# A helical minibinder against a scallop gamma-glutamylcyclotransferase family protein

The target, a gamma-glutamylcyclotransferase family protein from Pectinidae: MKVFVYGTLQRGQPNFQLFDDTKDGCYKSLGVGMTTKKYPLVIASKFNIPFMLPVEGTGNKIKGEVYEVDDRMLEVLDELERHPTFYRREMIPVTSEDGSTVDCGCYLLFNFREDLLKLPFYDTYDSNGSHDLPYVPSSSRDVGKNYNLISSVKNVD

The starting binder, 71 residues long: QGPLEEVEVVFDAMYEELFQDFVAMRKALDRQGASGEARKRLKAMRVALFDELARQFKAMDKRVREELARQ

The site on the target ran from a charged helix bearing R72, E75, D78 and E79, through the loop from R82 to T85, to a C-terminal stretch including I150, S151, V156 and D157. The binder laid two helices across it. All structures and binding effects described here were computed, and none was tested in the laboratory. Each trial altered the best binder so far, the incumbent, and was judged against it.

## Trial 1: R to V at position 26

Swapping R to V at position 26 sent computed binding far down. On the binder's first helix, R26 had formed a salt bridge with target E79, despite the like charge of target R72 nearby. Valine is short and uncharged, so it could offer no such bridge, and the variant had no reliable placement on the target.

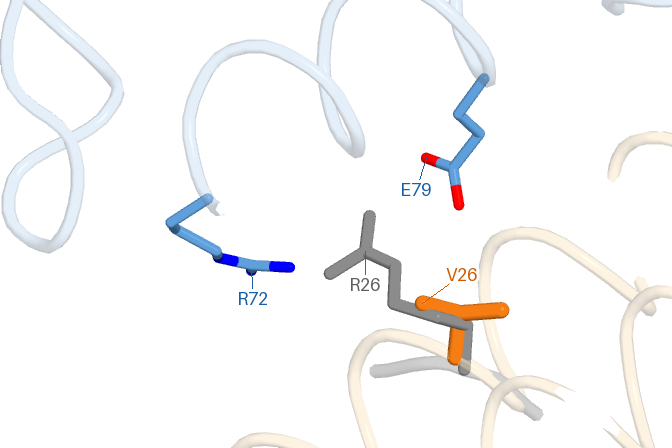
R to V at position 26, overlaid on the incumbent's pose near target R72 and E79, with the old side chain gray, the new one orange and target residues blue. Throughout, dashed lines are the polar contacts of just the one model drawn; the text goes by what most predictions agree on, which may be fewer bonds.

## Trial 2: F to W at position 11 and F to Q at position 19

Together, F to W at position 11 and F to Q at position 19 were predicted to impair binding severely. In the first helix, F11 had grazed target I150, while F19 had rested against target E79 and R82. The new complex was too uncertain to read, and either the added bulk or the lost ring could have been responsible.

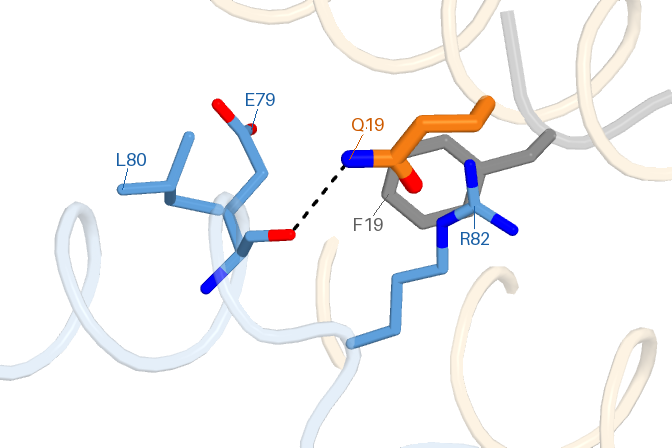
F to Q at position 19, with target E79, L80 and R82.

## Trial 3: K to A at position 58

With K to A at position 58, computed binding went up, and the variant became the incumbent. The lysine, on the second helix, had touched target D157 and hydrogen-bonded to its backbone. Alanine only brushed target V156, although binder A13 gained contact with target V143. These contacts did not readily explain the gain.

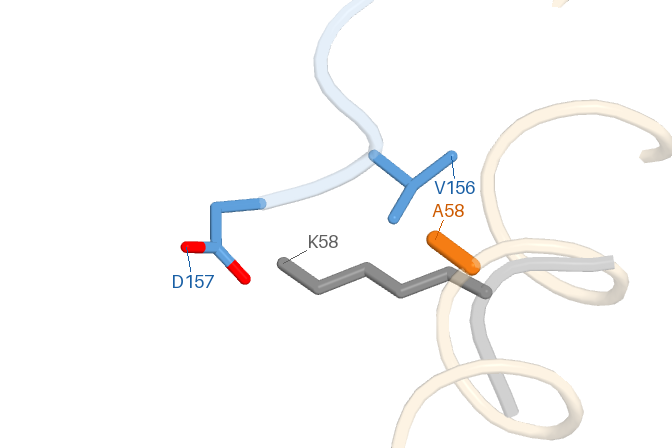
K to A at position 58, beside target V156 and D157.

## Trial 4: F to H at position 57

Computed binding fell steeply after the swap of F to H at position 57. This second-helix phenylalanine had lain against target V156. The smaller, more polar histidine may have served less well in this particular sequence, but no dependable pose emerged to show how.

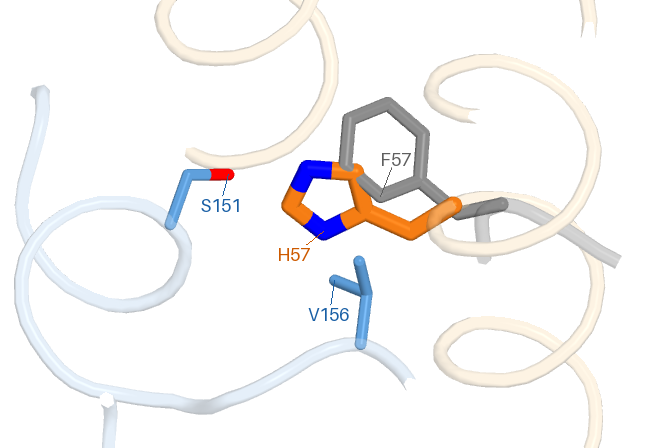
F to H at position 57, overlaid on the incumbent's pose near target S151 and V156.

## Trial 5: R to Y at position 46

The swap of R to Y at position 46 was predicted to improve binding and was carried forward. From the second helix, arginine had hydrogen-bonded to the backbone of target H83. Tyrosine instead pressed against target T85 and hydrogen-bonded to it, as binder Y15 now did too. Threonine offers both a methyl and a hydroxyl, a plausible match for tyrosine's ring and hydroxyl. This apparently outweighed the contacts that binder A13 and E16 lost around target V143 and Y147.

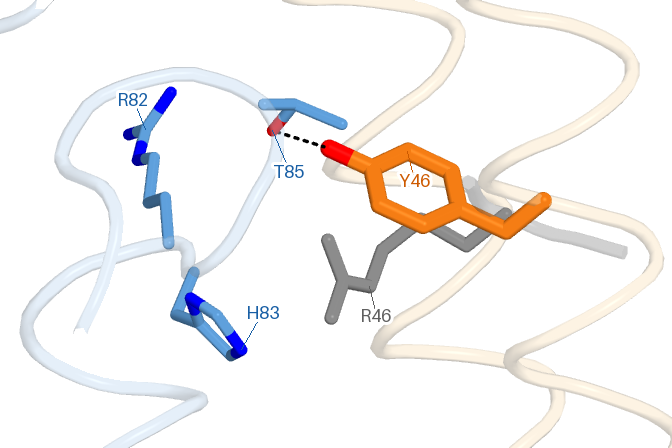
R to Y at position 46, with target R82, H83 and T85.

## Trial 6: D to N at position 12

Changing D to N at position 12 left computed binding about level, and the incumbent stayed. The first-helix aspartate had nestled among target N148, I150 and S151, hydrogen-bonding to the serine's backbone and side chain. Asparagine kept only the contact with N148, so the outcome was milder than the contacts suggested.

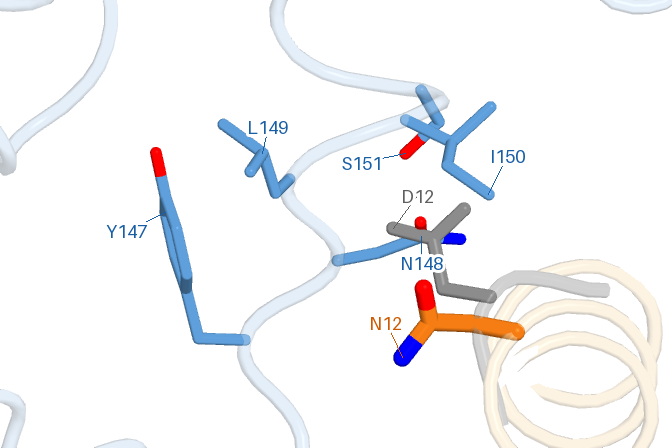
D to N at position 12, beside target Y147 through S151.

## Trial 7: D to T at position 12

Changing D to T at position 12 lowered computed binding. Threonine touched and hydrogen-bonded to target N148 but gave up target I150 and S151, and binder Y15 lost contact with target R82. Since neutral asparagine had been tolerated, threonine's branched shape was a likelier cause than the missing charge.

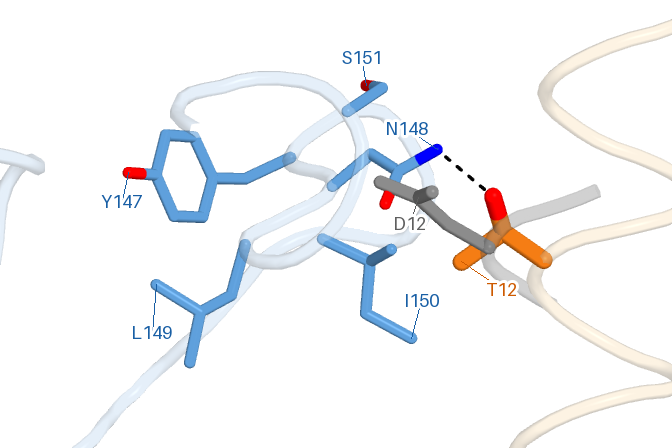
D to T at position 12, beside target Y147 through S151.

## Trial 8: R to H at position 26

A large drop in computed binding followed the swap of R to H at position 26. The variant could not be placed with confidence. Histidine is shorter than arginine and mostly neutral, so, like valine, it probably could not replace the salt bridge to target E79.

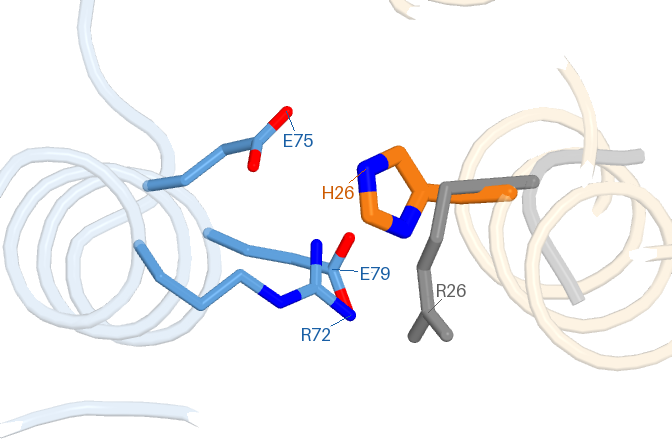
R to H at position 26, overlaid on the incumbent's pose near target R72, E75 and E79.

## Trial 9: F to K at position 50 and A to D at position 54

Pairing F to K at position 50 with A to D at position 54 was predicted to impair binding greatly. On the second helix, F50 had leaned on target T85 and A54 had skimmed target V156. Both swaps put charges beside uncharged partners, which may explain the lack of a trustworthy pose, but their effects could not be separated.

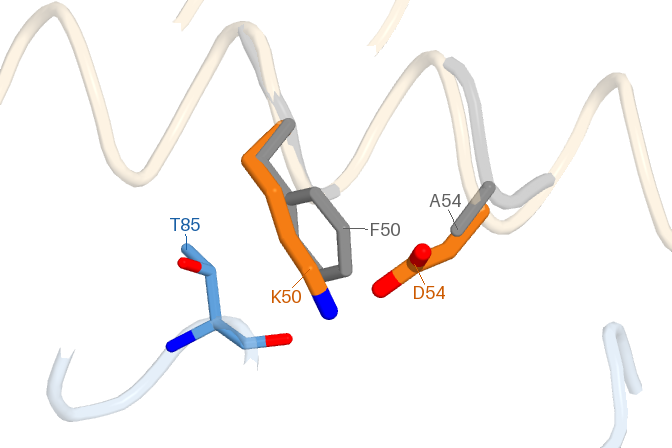
F to K at position 50 and A to D at position 54, overlaid on the incumbent's pose near target T85.

## Trial 10: Y to M at position 46

Computed binding went down with Y to M at position 46. Tyrosine had both covered target T85 and hydrogen-bonded to it, whereas methionine found no lasting partner. A flexible hydrophobic chain seemed a poor substitute for a ring bearing a hydroxyl.

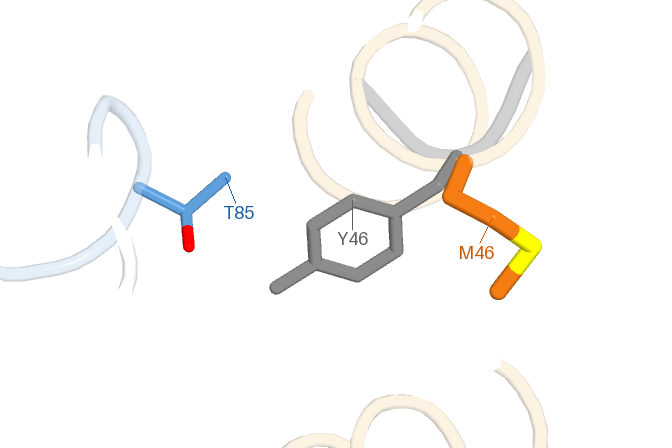
Y to M at position 46, beside target T85.

## Trial 11: V to T at position 23

The swap of V to T at position 23 cut computed binding sharply. The first-helix valine had only lightly touched target E79, and threonine, similar in shape but polar, made no persistent contact. So small a change at the interface did not account for so large a loss.

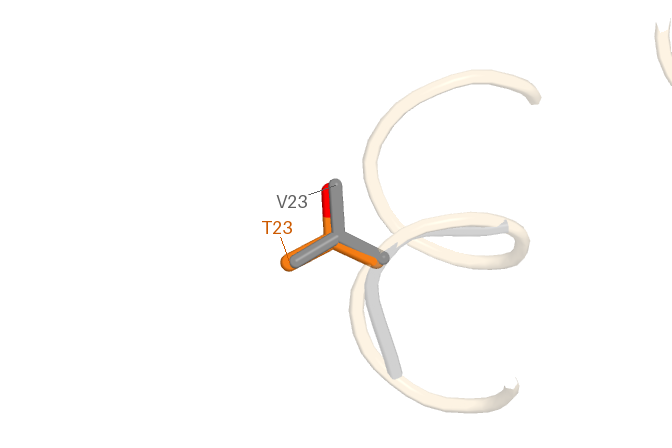
V to T at position 23, with the old binder overlaid on the new pose and no target residue near enough to draw.

## Trial 12: D to R at position 61

Computed binding rose with D to R at position 61, giving a new incumbent. The aspartate, late in the second helix, had had no stable partner on the target. Arginine lay against target V156, hydrogen-bonded to its backbone and formed a salt bridge with target D157, which binder R65 now also bridged. A long, positive side chain probably suited this acidic end of the target.

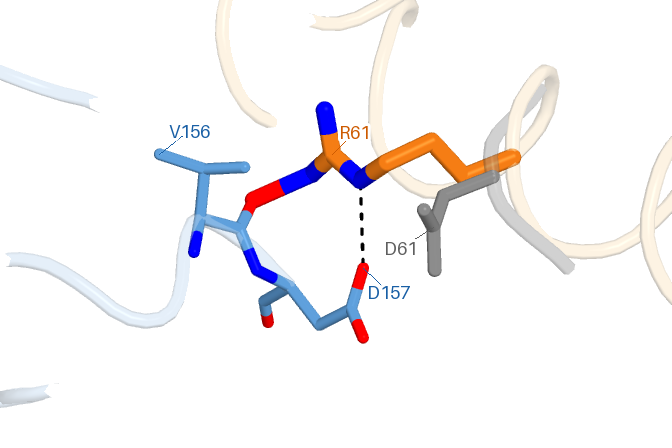
D to R at position 61, with target V156 and D157.

## Trial 13: F to H at position 57 and A to K at position 58

Combining F to H at position 57 with A to K at position 58 drove computed binding far down. H57 touched target V156, which F57 had by then left, and K58 met target D157 as alanine had. Binder E8 gained a hydrogen bond to target S151, but binder F11 lost target V156, and binder D12 and A13 lost target Y147. Both new residues had fared worse than their alternatives earlier, so neither could be singled out.

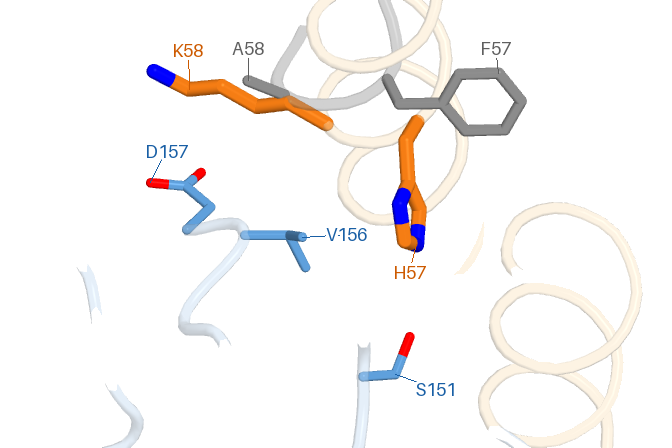
F to H at position 57 and A to K at position 58, with target S151, V156 and D157.

## Trial 14: E to D at position 8

The swap of E to D at position 8 made little difference to computed binding, and the incumbent stood. Either acid, early in the first helix, sat against target S151. Binder R61 lost its salt bridge to target D157 at no evident net cost.

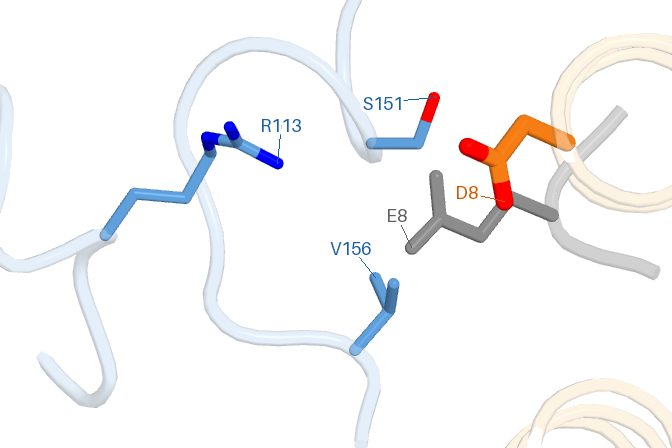
E to D at position 8, with target R113, S151 and V156.

## Trial 15: F to Y at position 19 and F to A at position 22

Made together, F to Y at position 19 and F to A at position 22 were predicted to impair binding heavily. Both first-helix rings had rested on target E79, with F19 also meeting target R82. The variant's position was uncertain, leaving open whether the added hydroxyl, the removed ring or both were at fault.

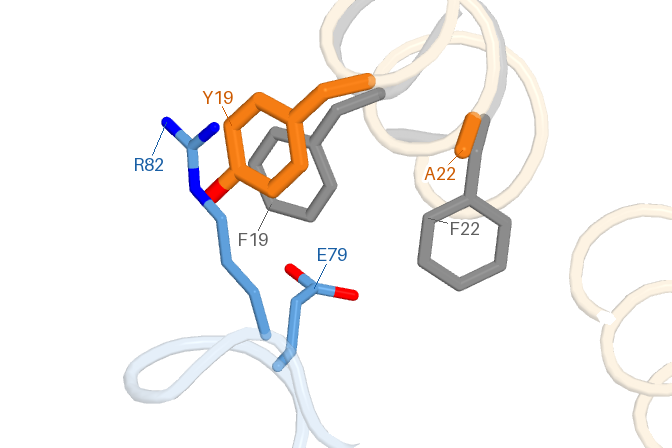
F to Y at position 19 and F to A at position 22, overlaid on the incumbent's pose near target E79 and R82.

## Trial 16: E to D at position 8 and F to H at position 57

Combining E to D at position 8 with F to H at position 57 raised computed binding, and both swaps entered the incumbent. D8 kept the contact with target S151, and H57 reached target V156. Meanwhile binder F11 left V156, and binder Y15 lost its contact with target R82 and its hydrogen bond to target T85. Alone, the first swap had been neutral and the second, in an earlier sequence, strongly unfavorable. The effects apparently depended on context, in a way the contacts did not explain.

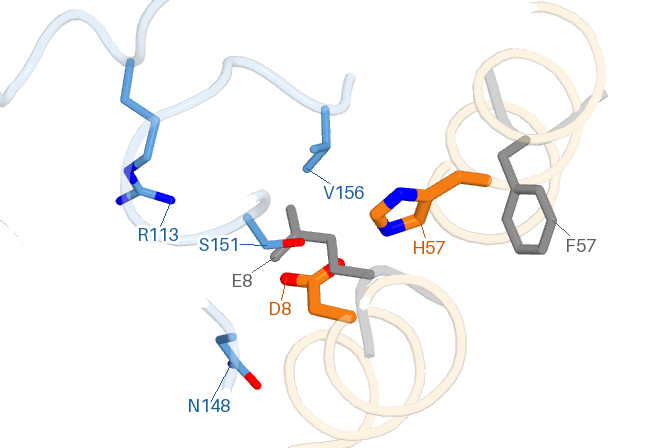
E to D at position 8 and F to H at position 57, with target R113, N148, S151 and V156.

## Trial 17: F to Y at position 22

Computed binding held roughly steady with F to Y at position 22, and the swap was not kept. Tyrosine lay against target E79 as phenylalanine had, and binder V9 picked up target N146. There seemed to be room for the hydroxyl but little use for it.

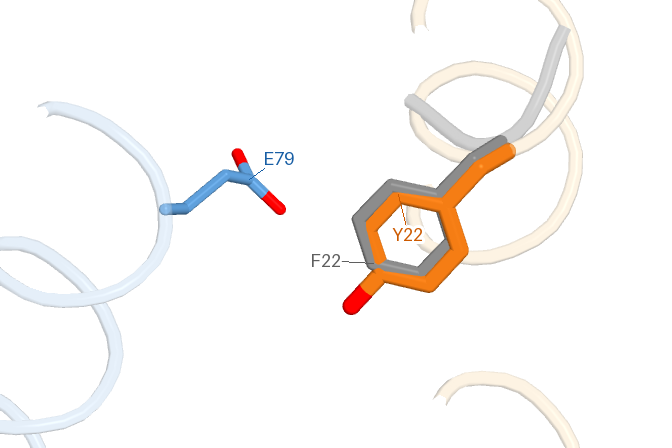
F to Y at position 22, beside target E79.

## Trial 18: D to E at position 12 and K to E at position 43

With D to E at position 12 and K to E at position 43, computed binding plunged. The longer E12 hydrogen-bonded to the backbone of target L149 and I150 in place of S151. On the second helix, K43 had bonded to the backbone of target H83, whereas E43 bonded to its side chain and touched target P84. The whole binder shifted, separating its Y46 from target T85 and its F19 from target E79, and bringing its D30 near the like charge of target E75. That shift plausibly caused the loss, though it could not be assigned to either swap.

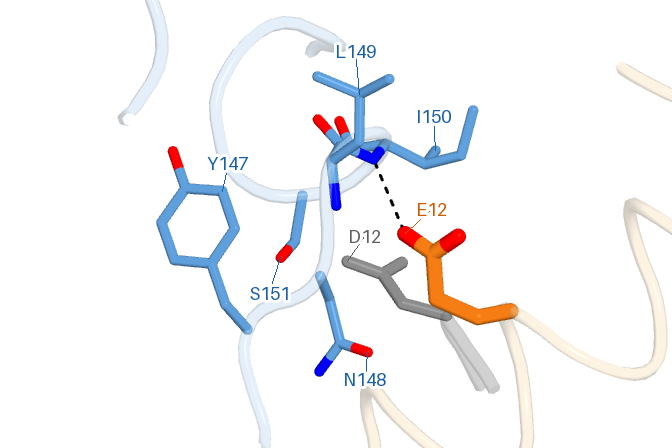
D to E at position 12, beside target Y147 through S151.

## Trial 19: D to A at position 8

The swap of D to A at position 8 was predicted to impair binding severely. Aspartate had contacted target S151, and the alanine variant yielded no credible pose. Since both acids had served here, charge or polar reach probably mattered.

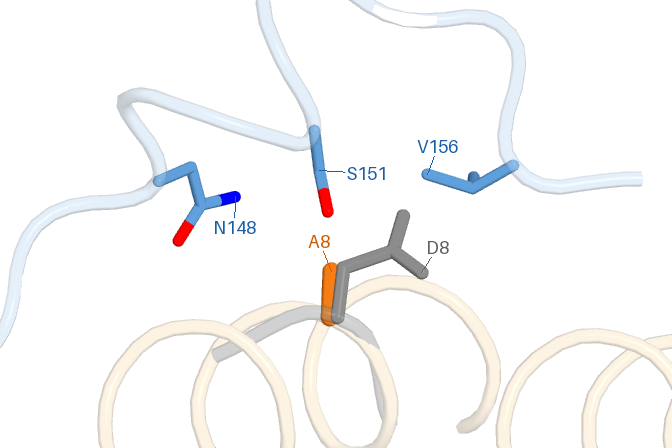
D to A at position 8, overlaid on the incumbent's pose near target N148, S151 and V156.

## The final design

The best design came from trial 16, with computed binding far above that of the start. It carried E to D at position 8, R to Y at position 46, F to H at position 57, K to A at position 58 and D to R at position 61.

Its sequence: QGPLEEVDVVFDAMYEELFQDFVAMRKALDRQGASGEARKRLKAMYVALFDELARQHAAMRKRVREELARQ

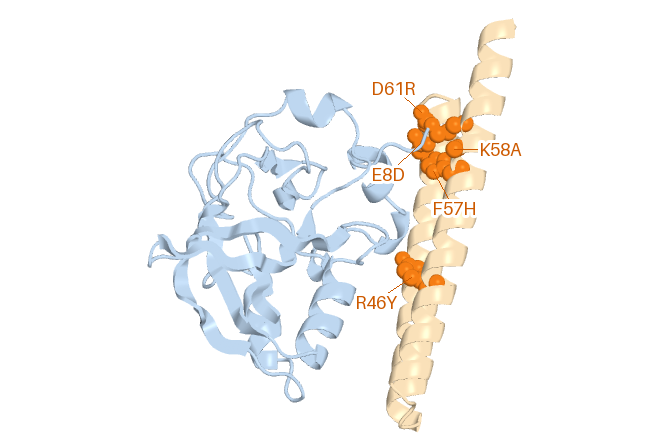
The whole final complex, with the target pale blue, the binder pale orange and side chains that differ from the start as orange spheres.

## What this target wants from a binder

On the binder's first helix, the predictions favored an acid at position 8 and a short, polar aspartate or asparagine at position 12, facing the target stretch from N148 to S151. Around target E79 and R82, the best design kept the rings of F19 and F22, the nonpolar V23, and salt bridges from E16 and R26. Tyrosine was tolerated at position 22, while position 19 was never varied alone.

On the second helix, they favored tyrosine at position 46 against target T85, alanine over lysine at position 58, and arginine at position 61 beside target D157. Histidine at position 57 was favored only in a design that also held D8, Y46, A58 and R61.

The predictions argued against valine or histidine at position 26, alanine at position 8, threonine at position 12 or 23, and methionine at position 46. They also disfavored the paired swaps that stripped a ring from position 19, 22 or 50, and the pairing of glutamates at positions 12 and 43.